How does a small protein, surrounded by water, hold on to a patch of helices rich in leucine, alanine, valine and methionine? Such side chains offer no hydrogen bonds, while the charged and polar groups around the patch are costly to bury without a partner. That is the problem posed by this site on the RNase III domain of Ribonuclease 3 from Caulobacter vibrioides.

The target sequence is: VGDLERRIGHRFEDRELLERALTHASVGDGAKKVRDNEVLEFIGDRVLGLLAAEALAQRFPKAKEGELAPRLNALVSRETCARVARKAELGPALRLSASSSKIGGRETDSILAGATEALMAALYQDGG

The starting binder, a nanobody, is: EVQLVESGGGLVQAGGSLRLSCVASGITRKGRFSAWYRQPPGNERDWVATIIFLFSVFADSVKGRFTVSRDNAKNTLYLQMNSLEPEDTATYYCWDYKNQIWGQGTLVTVSS

Predicted starting complex, target first:
């Protein structure tokens, strides 16, 4: 976890927020008592979308929406988010159920992409 | 008062590397996004890279050669420039989207 913080350039003040961002829904496996990263993923998708849209508008100040939308979609795609997760080595830091881990969940694009978005929300909320 | 100060520029031979730093003072960095731009002599400022938390996007001309990173504890944004070419000669600026401010720039000269 400390190595992850070094790789992303932010040391979390709210450690439980980081732990939650890294906890996949499989850990609860329907138990509802585990604070997993699903709500953070929902929030992070919007944070990423907002910030990416702002960055694109600044980069292309004369572009119309029709020109910006394809760029936004590519920038925030699930493929891009999974690639970001792999570069940051999120897989080893994730908390998954034993069964999900055994079938390769730490390398699954959808799990990794969701973790990226959850971590984005956590960074946003922790001021990182 | 909020300020950005770039450093690390200098003279380097083609093929060499430099690491630029952008230190923010007076800013509470809420991890939104920041950017690097460069202004070649006699030309307009060109976009180099944008950093959005974990994401980074680069201009095609520098893709694969430049990388970005940050250290929030030091309020510092880094630009690592490898395999430098004479065309990379420029004054490099960092830009902070939250405060809408530029740094004063650091000159990079790449000799052939």
């Amino acid at each position: 976890v400390g190595d992850l913080e070094r790789r992303i350039g932010h040391r979390f003040e709210d450690r439980e927020l980081l732990e939650r961002a890294l906890t996949h829904a499989s850990v609860g496996d329907g138990a509802k008592k585990v604070r997993d990263n699903e709500v953070l993923e929902f929030i992070g998708d919007r944070v990423l979308g907002l910030l990416a849209a702002e960055a694109l508008a600044q980069r292309f100040p004369k572009a119309k929406e029709g020109e910006l939308a394809p760029r936004l979609n590519a920038l925030v795609s699930r493929e891009t988010c999974a690639r970001v997760a792999r570069k940051a080595e999120l897989g080893p830091a994730l908390r998954l159920s034993a069964s999900s881990s055994k079938i390769g969940g730490r390398e699954t694009d959808s799990i990794l992409a969701g973790a990226t978005e959850a971590l984005m929300a956590a960074l946003y909320q922790d001021g990182g | 008062e909020v300020q950005l100060v770039e450093s690390g520029g200098g003279l380097v031979q083609a093929g060499g590397s430099l690491r630029l730093s952008c230190v923010a003072s007076g800013i509470t960095r809420k991890g939104r996004f920041s950017a690097w731009y460069r202004q070649p002599p006699g030309n307009e400022r060109d976009w180099v890279a944008t950093i959005i938390f974990l994401f980074s996007v680069f201009a095609d001309s520098v893709k694969g050669r430049f990388t970005v990173s940050r250290d929030n504890a030091k309020n510092t944004l880094y630009l690592q420039m490898n395999s430098l070419e004479p065309e990379d000669t420029a004054t490099y600026y960092c830009w902070d989207y939250k405060n809408q401010i530029w740094g004063q720039g650091t000159l990079v000269t790449v000799s052939s």

Residues are numbered sequentially along each chain, with no antibody numbering scheme. All structures and outcomes here come from computation, and none from experiment.

At the start, the binder's CDR2 loop lays I52, F53, L54, F55 and V57 across the patch. In CDR1, R32 and F33 meet the target's L51. From the framework, W47 rests against the target's R59, and N72 hydrogen bonds to the target's G9 and H10. Each step makes replacements in the running best, initially this starting design.

Problem: Is it correct to say that I52V outperforms the running best?

Solution: No, it is predicted to underperform badly. The binder's I52 sits against the target's L51 and A52. Valine is only one carbon smaller, yet the model can no longer place the binder reliably, which suggests that this spot needs the extra reach.

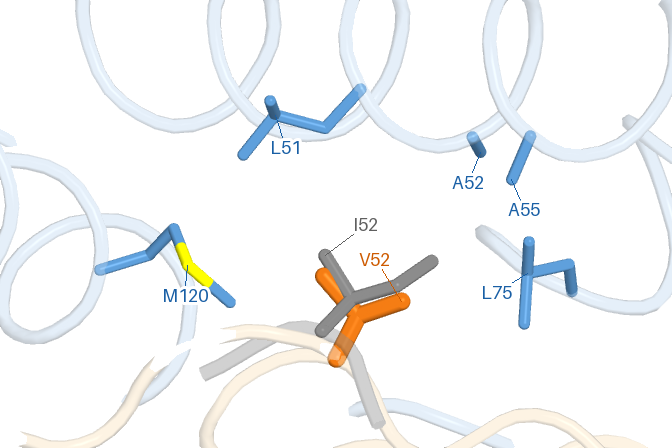
I52V near the target's L51 and A52, with the old side chain gray, the new one orange and target residues blue. Each close-up shows one of several predicted models, with close polar atoms joined by dashes; the text counts only contacts that most of the models share.

Problem: Does R29I/I52G/F55Y/V57I bind more tightly than the running best?

Solution: No, far less tightly in the prediction, with no dependable pose. Glycine removes the side chain at 52, and tyrosine adds a hydroxyl where F55 nestles among the target's L48, T80, C81, V84, T116 and M120. Either could hurt, but neither can be separated from the other replacements.

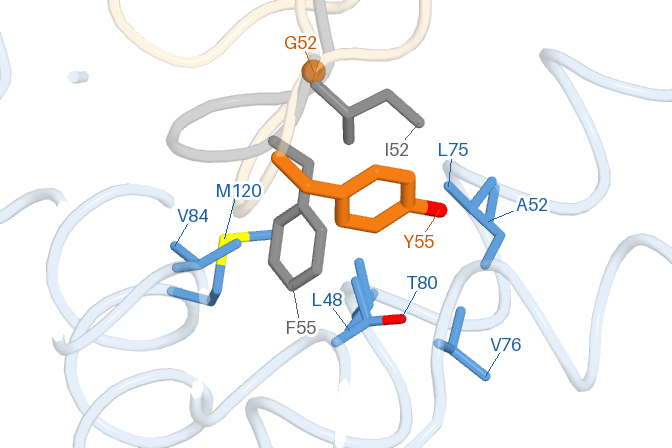
F55Y and I52G laid onto the earlier pose, near the target's L48, A52 and V84.

Problem: Does R29N/G31D/I52T/W95H improve affinity?

Solution: No, predicted affinity drops sharply and the binding mode becomes uncertain. R29, G31 and W95 only graze the target, so a likely suspect is the shorter, polar threonine facing the target's L51 and A52.

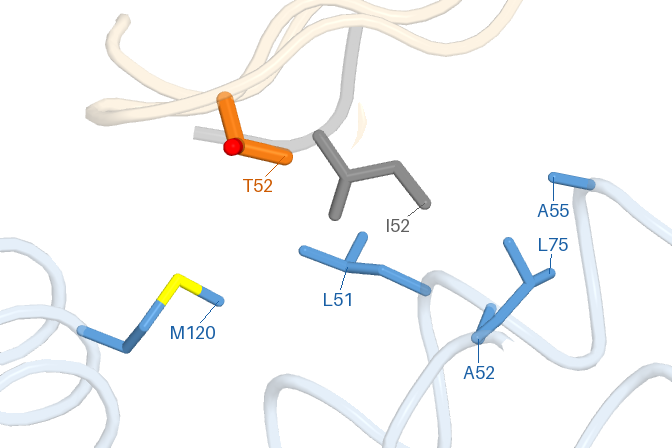
I52T beside the target's L51, A52 and A55.

Problem: Would L54V/F55Y outperform the running best?

Solution: No, it is computed to fall far behind, without a settled pose. The binder's L54 reaches the target's I8, V84, L119 and L123. Shortening it while making its neighbor more polar may loosen the tip of CDR2.

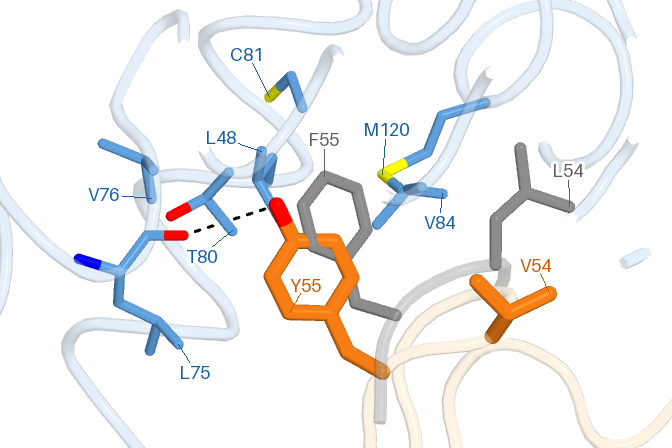
L54V and F55Y near the target's L48, V84 and M120.

Problem: Does G31A/I52T/F55I/Y97K bind more tightly?

Solution: No, modelled binding is much weaker, and no placement is convincing. Two well-packed side chains, I52 and F55, shrink together, though the changes at the edge of the interface could also contribute.

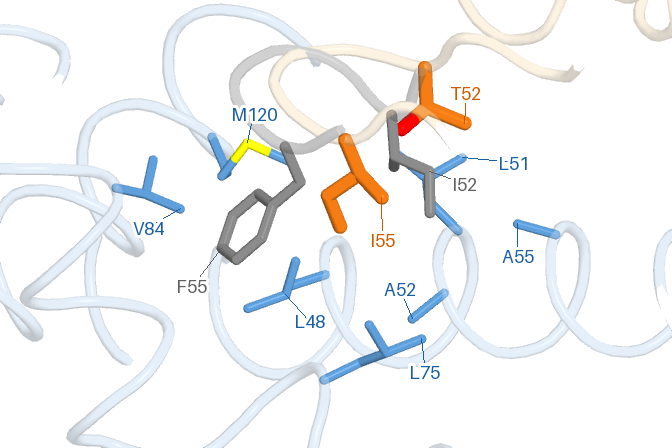
F55I and I52T near the target's L48, L51 and A52.

Problem: Does F55Y on its own improve affinity?

Solution: No, predicted affinity drops, though less steeply than in the earlier combinations. The pose is again unreliable. The only addition is a hydroxyl, which probably finds too little room or no good partner near the target's L48 and M120.

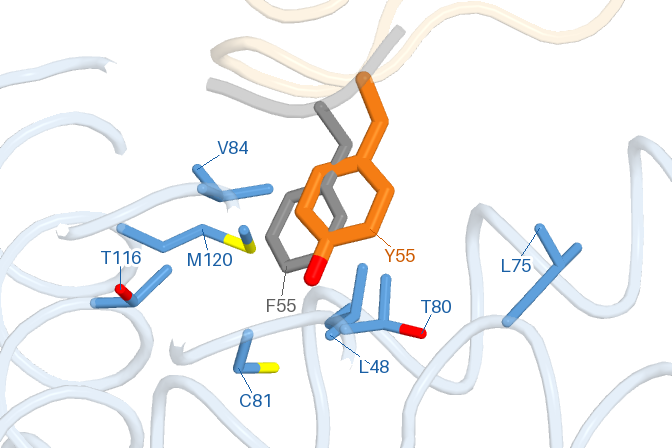
F55Y among the target's L48, T80, C81, V84 and M120.

Problem: Is it fair to say that K30R/G31P outperforms the running best?

Solution: No, it is predicted to do far worse and has no clear docking position. The original CDR1 residues merely brush the target's G127 and G128, so contacts explain little. Proline may forbid a backbone shape that glycine allows.

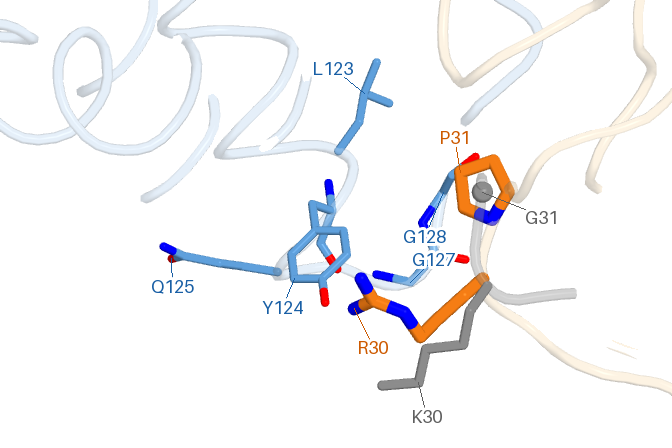
K30R and G31P laid onto the earlier pose, near the target's Y124, G127 and G128.

Problem: Does K30T/F53Y/L54S/Y97S bind more tightly?

Solution: No, it is expected to bind far less tightly, and its pose is unresolved. The binder's F53 lies against the target's L51, M120, L123, Y124 and G128. Hydroxyls at both 53 and 54 plausibly suit this greasy surface poorly.

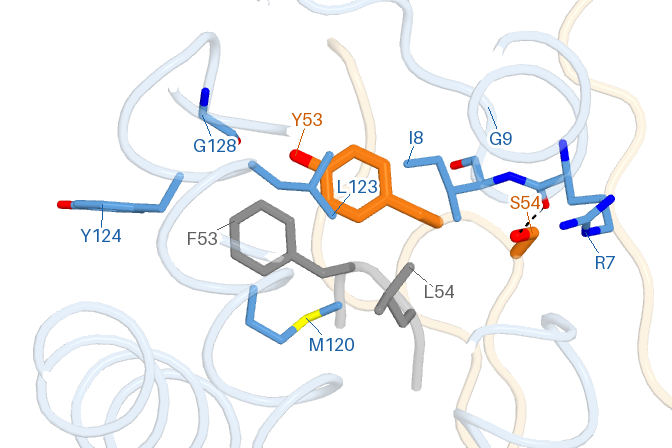
F53Y and L54S near the target's I8, M120, L123 and Y124.

Problem: Does Y97R improve affinity?

Solution: No, computed affinity falls steeply, leaving no trustworthy pose. The binder's Y97, in CDR3, has no lasting contact with the target, so lost contacts cannot explain the result.

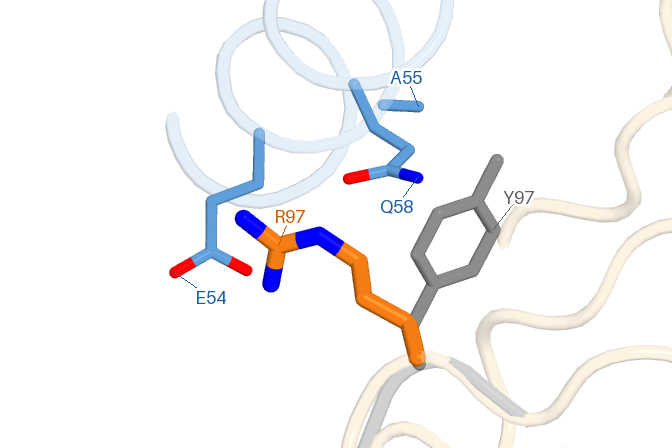
Y97R laid onto the earlier pose, near the target's E54, A55 and Q58.

Problem: Does F55I outperform the running best?

Solution: No, it underperforms by a wide predicted margin, and the binder's position is in doubt. Isoleucine is still hydrophobic, but it branches next to the backbone and may be the wrong shape for the hollow by the target's T80 and V84.

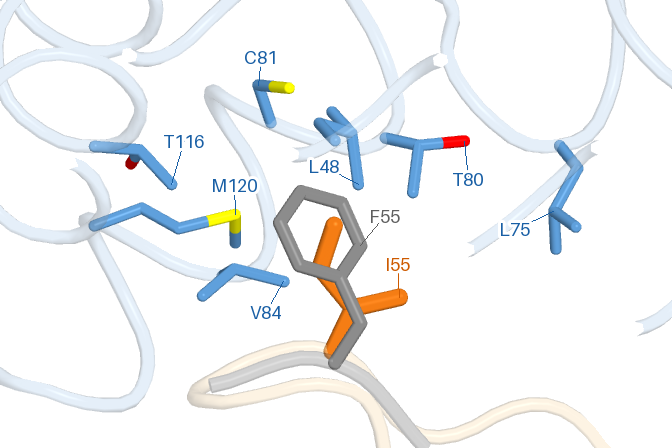
F55I among the target's L48, T80, V84 and M120.

Problem: Does F55N bind more tightly?

Solution: No, far less tightly in the model, which finds no firm pose. Asparagine brings a small polar amide to the same hollow, where it would probably shed water for little return.

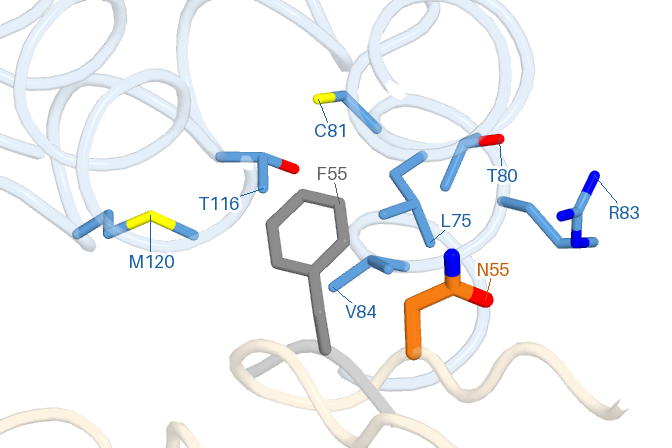
F55N near the target's T80, C81, V84 and M120.

Problem: Does Y97N improve affinity?

Solution: Yes, predicted affinity improves greatly, and this becomes the running best. Where tyrosine had no steady partner, N97 lightly touches the target's E54. The binder's Y37 now meets the target's Q58, and its R70 hydrogen bonds to the backbone of the target's I8. A compact residue may let the nanobody seat better than bulky tyrosine or arginine does.

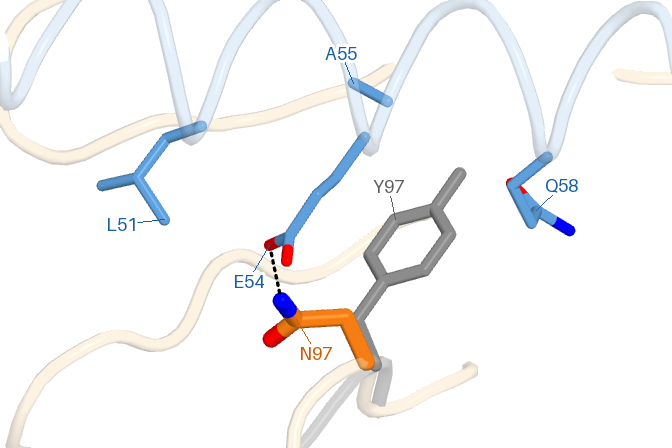
Y97N near the target's E54, A55 and Q58.

Problem: Is it correct that F33L outperforms the new running best?

Solution: No, it is predicted to underperform heavily. F33 leans on the target's E54 and A55, whereas L33 holds no steady contact and the pose shifts. The binder's F53 trades the target's L51 and Y124 for I8 and L119, and Y37 leaves Q58. Here the ring seems to help position the binder.

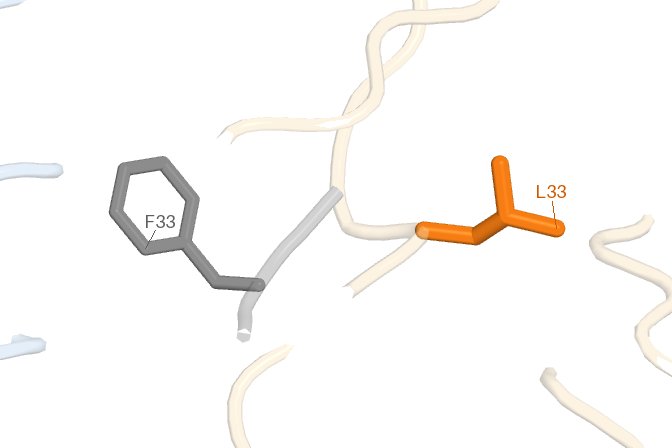
F33L with the old binder laid onto the new pose, where no target residue is close enough to draw.

Problem: Does G31D/L54S bind more tightly?

Solution: No, modelled binding is far weaker, with no credible pose. In the running best, G31 skims the target's L51 and Y124, and L54 touches V84 and M120. A charge and a small hydroxyl both look ill matched to these surroundings.

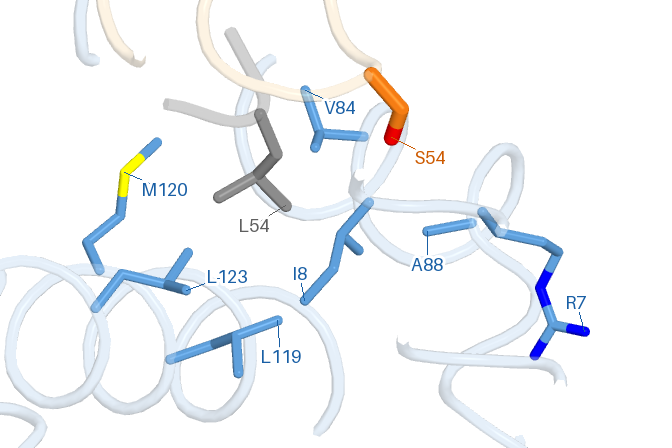
L54S near the target's I8, V84 and M120.

Problem: Does F53L/F55L improve affinity?

Solution: Yes, predicted affinity improves, and the pair is carried forward. L53 keeps the target's L51, M120, L123 and Y124, while L55 leaves the old hollow for the target's L75. Between them, the binder's L54 swaps V84 for I8, L119 and L123. The contacts of its Y37 and R70 are lost. The loop appears to repack as a unit, so aromatic rings are not essential here, though neither leucine earns the credit alone.

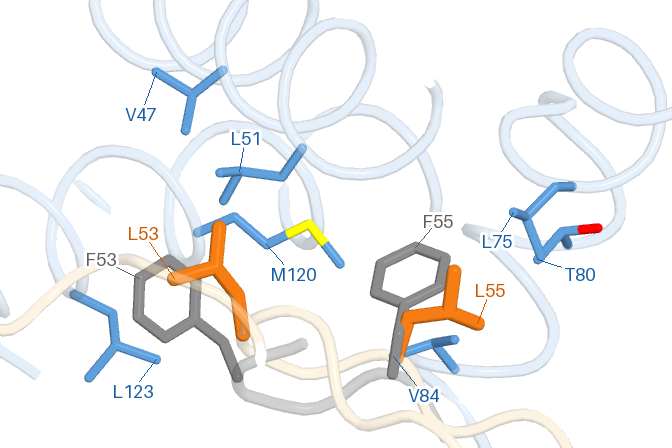
F53L and F55L near the target's L51, L75, M120 and L123.

Problem: Does R32L/F33L/L54I/S56T outperform the running best?

Solution: Yes, it is predicted to do better and takes over as the running best. R32 gives up a salt bridge with the target's E54, and L32 lies against Y124 and G128 instead. L33 meets the target's L51, E54 and A55, I54 meets I8, V84 and M120, and T56 grazes K87. The binder's L55 gains V84, while L53 loses Y124 and V57 loses L75. F33L hurt on its own in an earlier design, so its effect seems to depend on its neighbors.

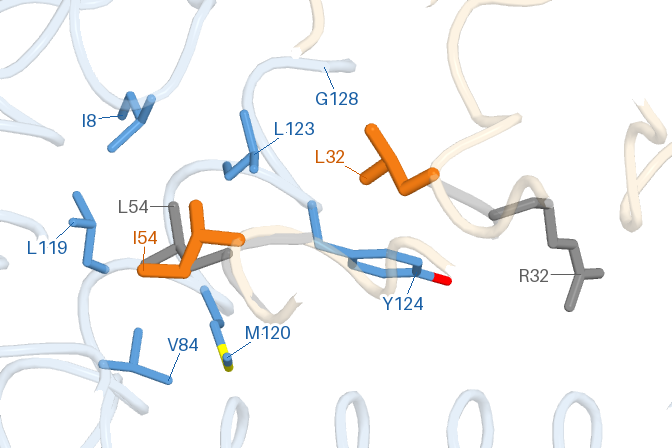
L54I and R32L near the target's I8, V84, Y124 and G128.

Problem: Does R29K bind more tightly?

Solution: No, about as tightly in the prediction, so the running best stays. Arginine brushes the target's G127 and G128, and lysine sits against G128. Keeping a long, positive side chain at this edge apparently changes little.

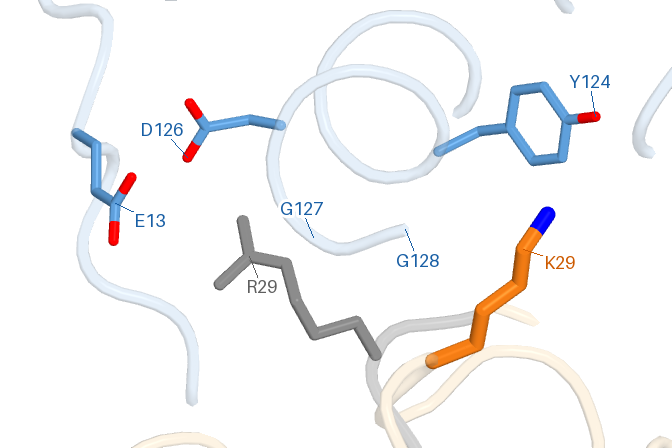
R29K near the target's G127 and G128.

Problem: Does R29I/K30S/L32H/N97H improve affinity?

Solution: No, computed affinity drops a long way. I29 loses touch with the target, and H32 keeps Y124 but not G128. The binder's L33 and L55 lose the target's L51 and T80, although L53 regains Y124 and V57 regains L75. Like N97 by this stage, H97 hydrogen bonds to the target's E54. Poorer CDR1 packing is a possible cause, but no replacement is isolated.

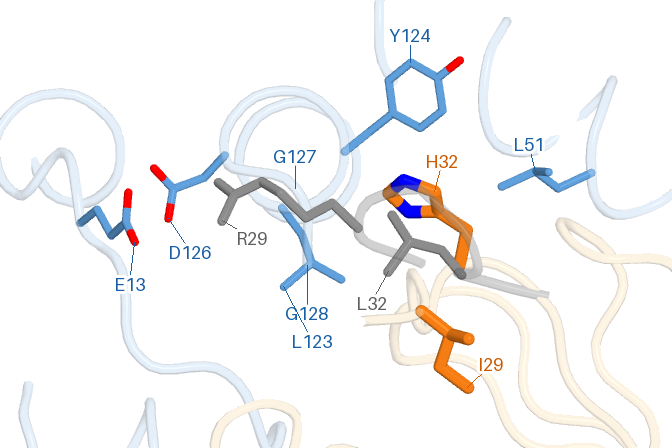
L32H and R29I near the target's Y124, G127 and G128.

Problem: Would L53R/I54R outperform the running best?

Solution: No, it is predicted to trail far behind, with no reliable placement. Two positive charges replace side chains that cover the target's I8, L51, V84, M120 and L123, a surface that probably cannot repay the cost of burying them.

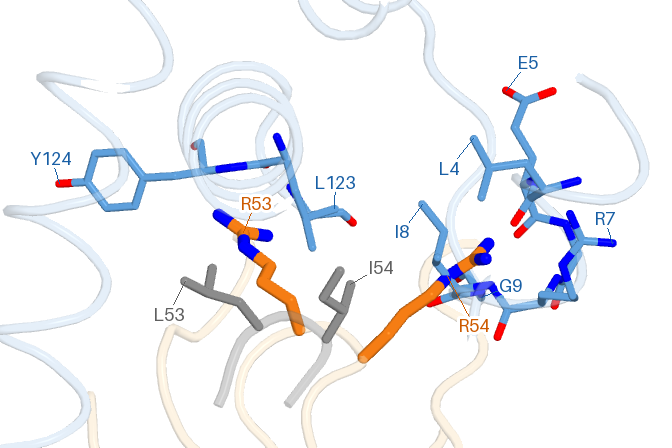
L53R and I54R laid onto the earlier pose, near the target's I8, L123 and Y124.

The best design overall carries R32L/F33L/F53L/L54I/F55L/S56T/Y97N. It is predicted to bind far better than the start, and its interface is modelled with confidence.

Its sequence is: EVQLVESGGGLVQAGGSLRLSCVASGITRKGLLSAWYRQPPGNERDWVATIILILTVFADSVKGRFTVSRDNAKNTLYLQMNSLEPEDTATYYCWDNKNQIWGQGTLVTVSS

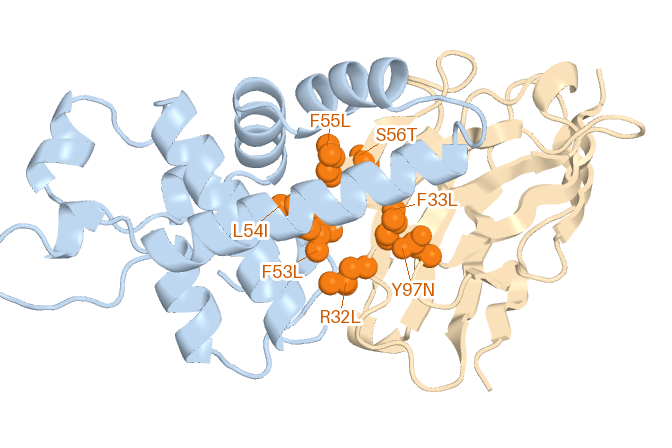
The final complex, with the target pale blue, the binder pale orange and side chains that differ from the start as orange spheres.

For this target, the predictions favor a continuous run of well-fitted hydrophobic side chains in CDR2. The binder's I52 covers the target's L51, A52 and A55; L53 covers L51, M120 and L123; I54 covers I8, V84 and M120; and L55 covers L75, T80 and V84. Leucines at binder positions 32 and 33, favored as part of a group, extend that surface toward the target's Y124 and E54.

At the rim, the predictions favor a compact, polar asparagine at 97, which ends up hydrogen bonded to the target's E54. The binder's N72 holds the target's G9 and H10, Y37 and W95 meet Q58, and W47 meets R59, though none of those binder residues was changed alone.

The predictions argue against shrinking 52, placing polar or charged groups at 52 to 55, and putting arginine at 97. They also warn against treating hydrophobic residues as interchangeable: valine at 52, isoleucine at 55 and leucine at 33 each fared badly as a lone replacement.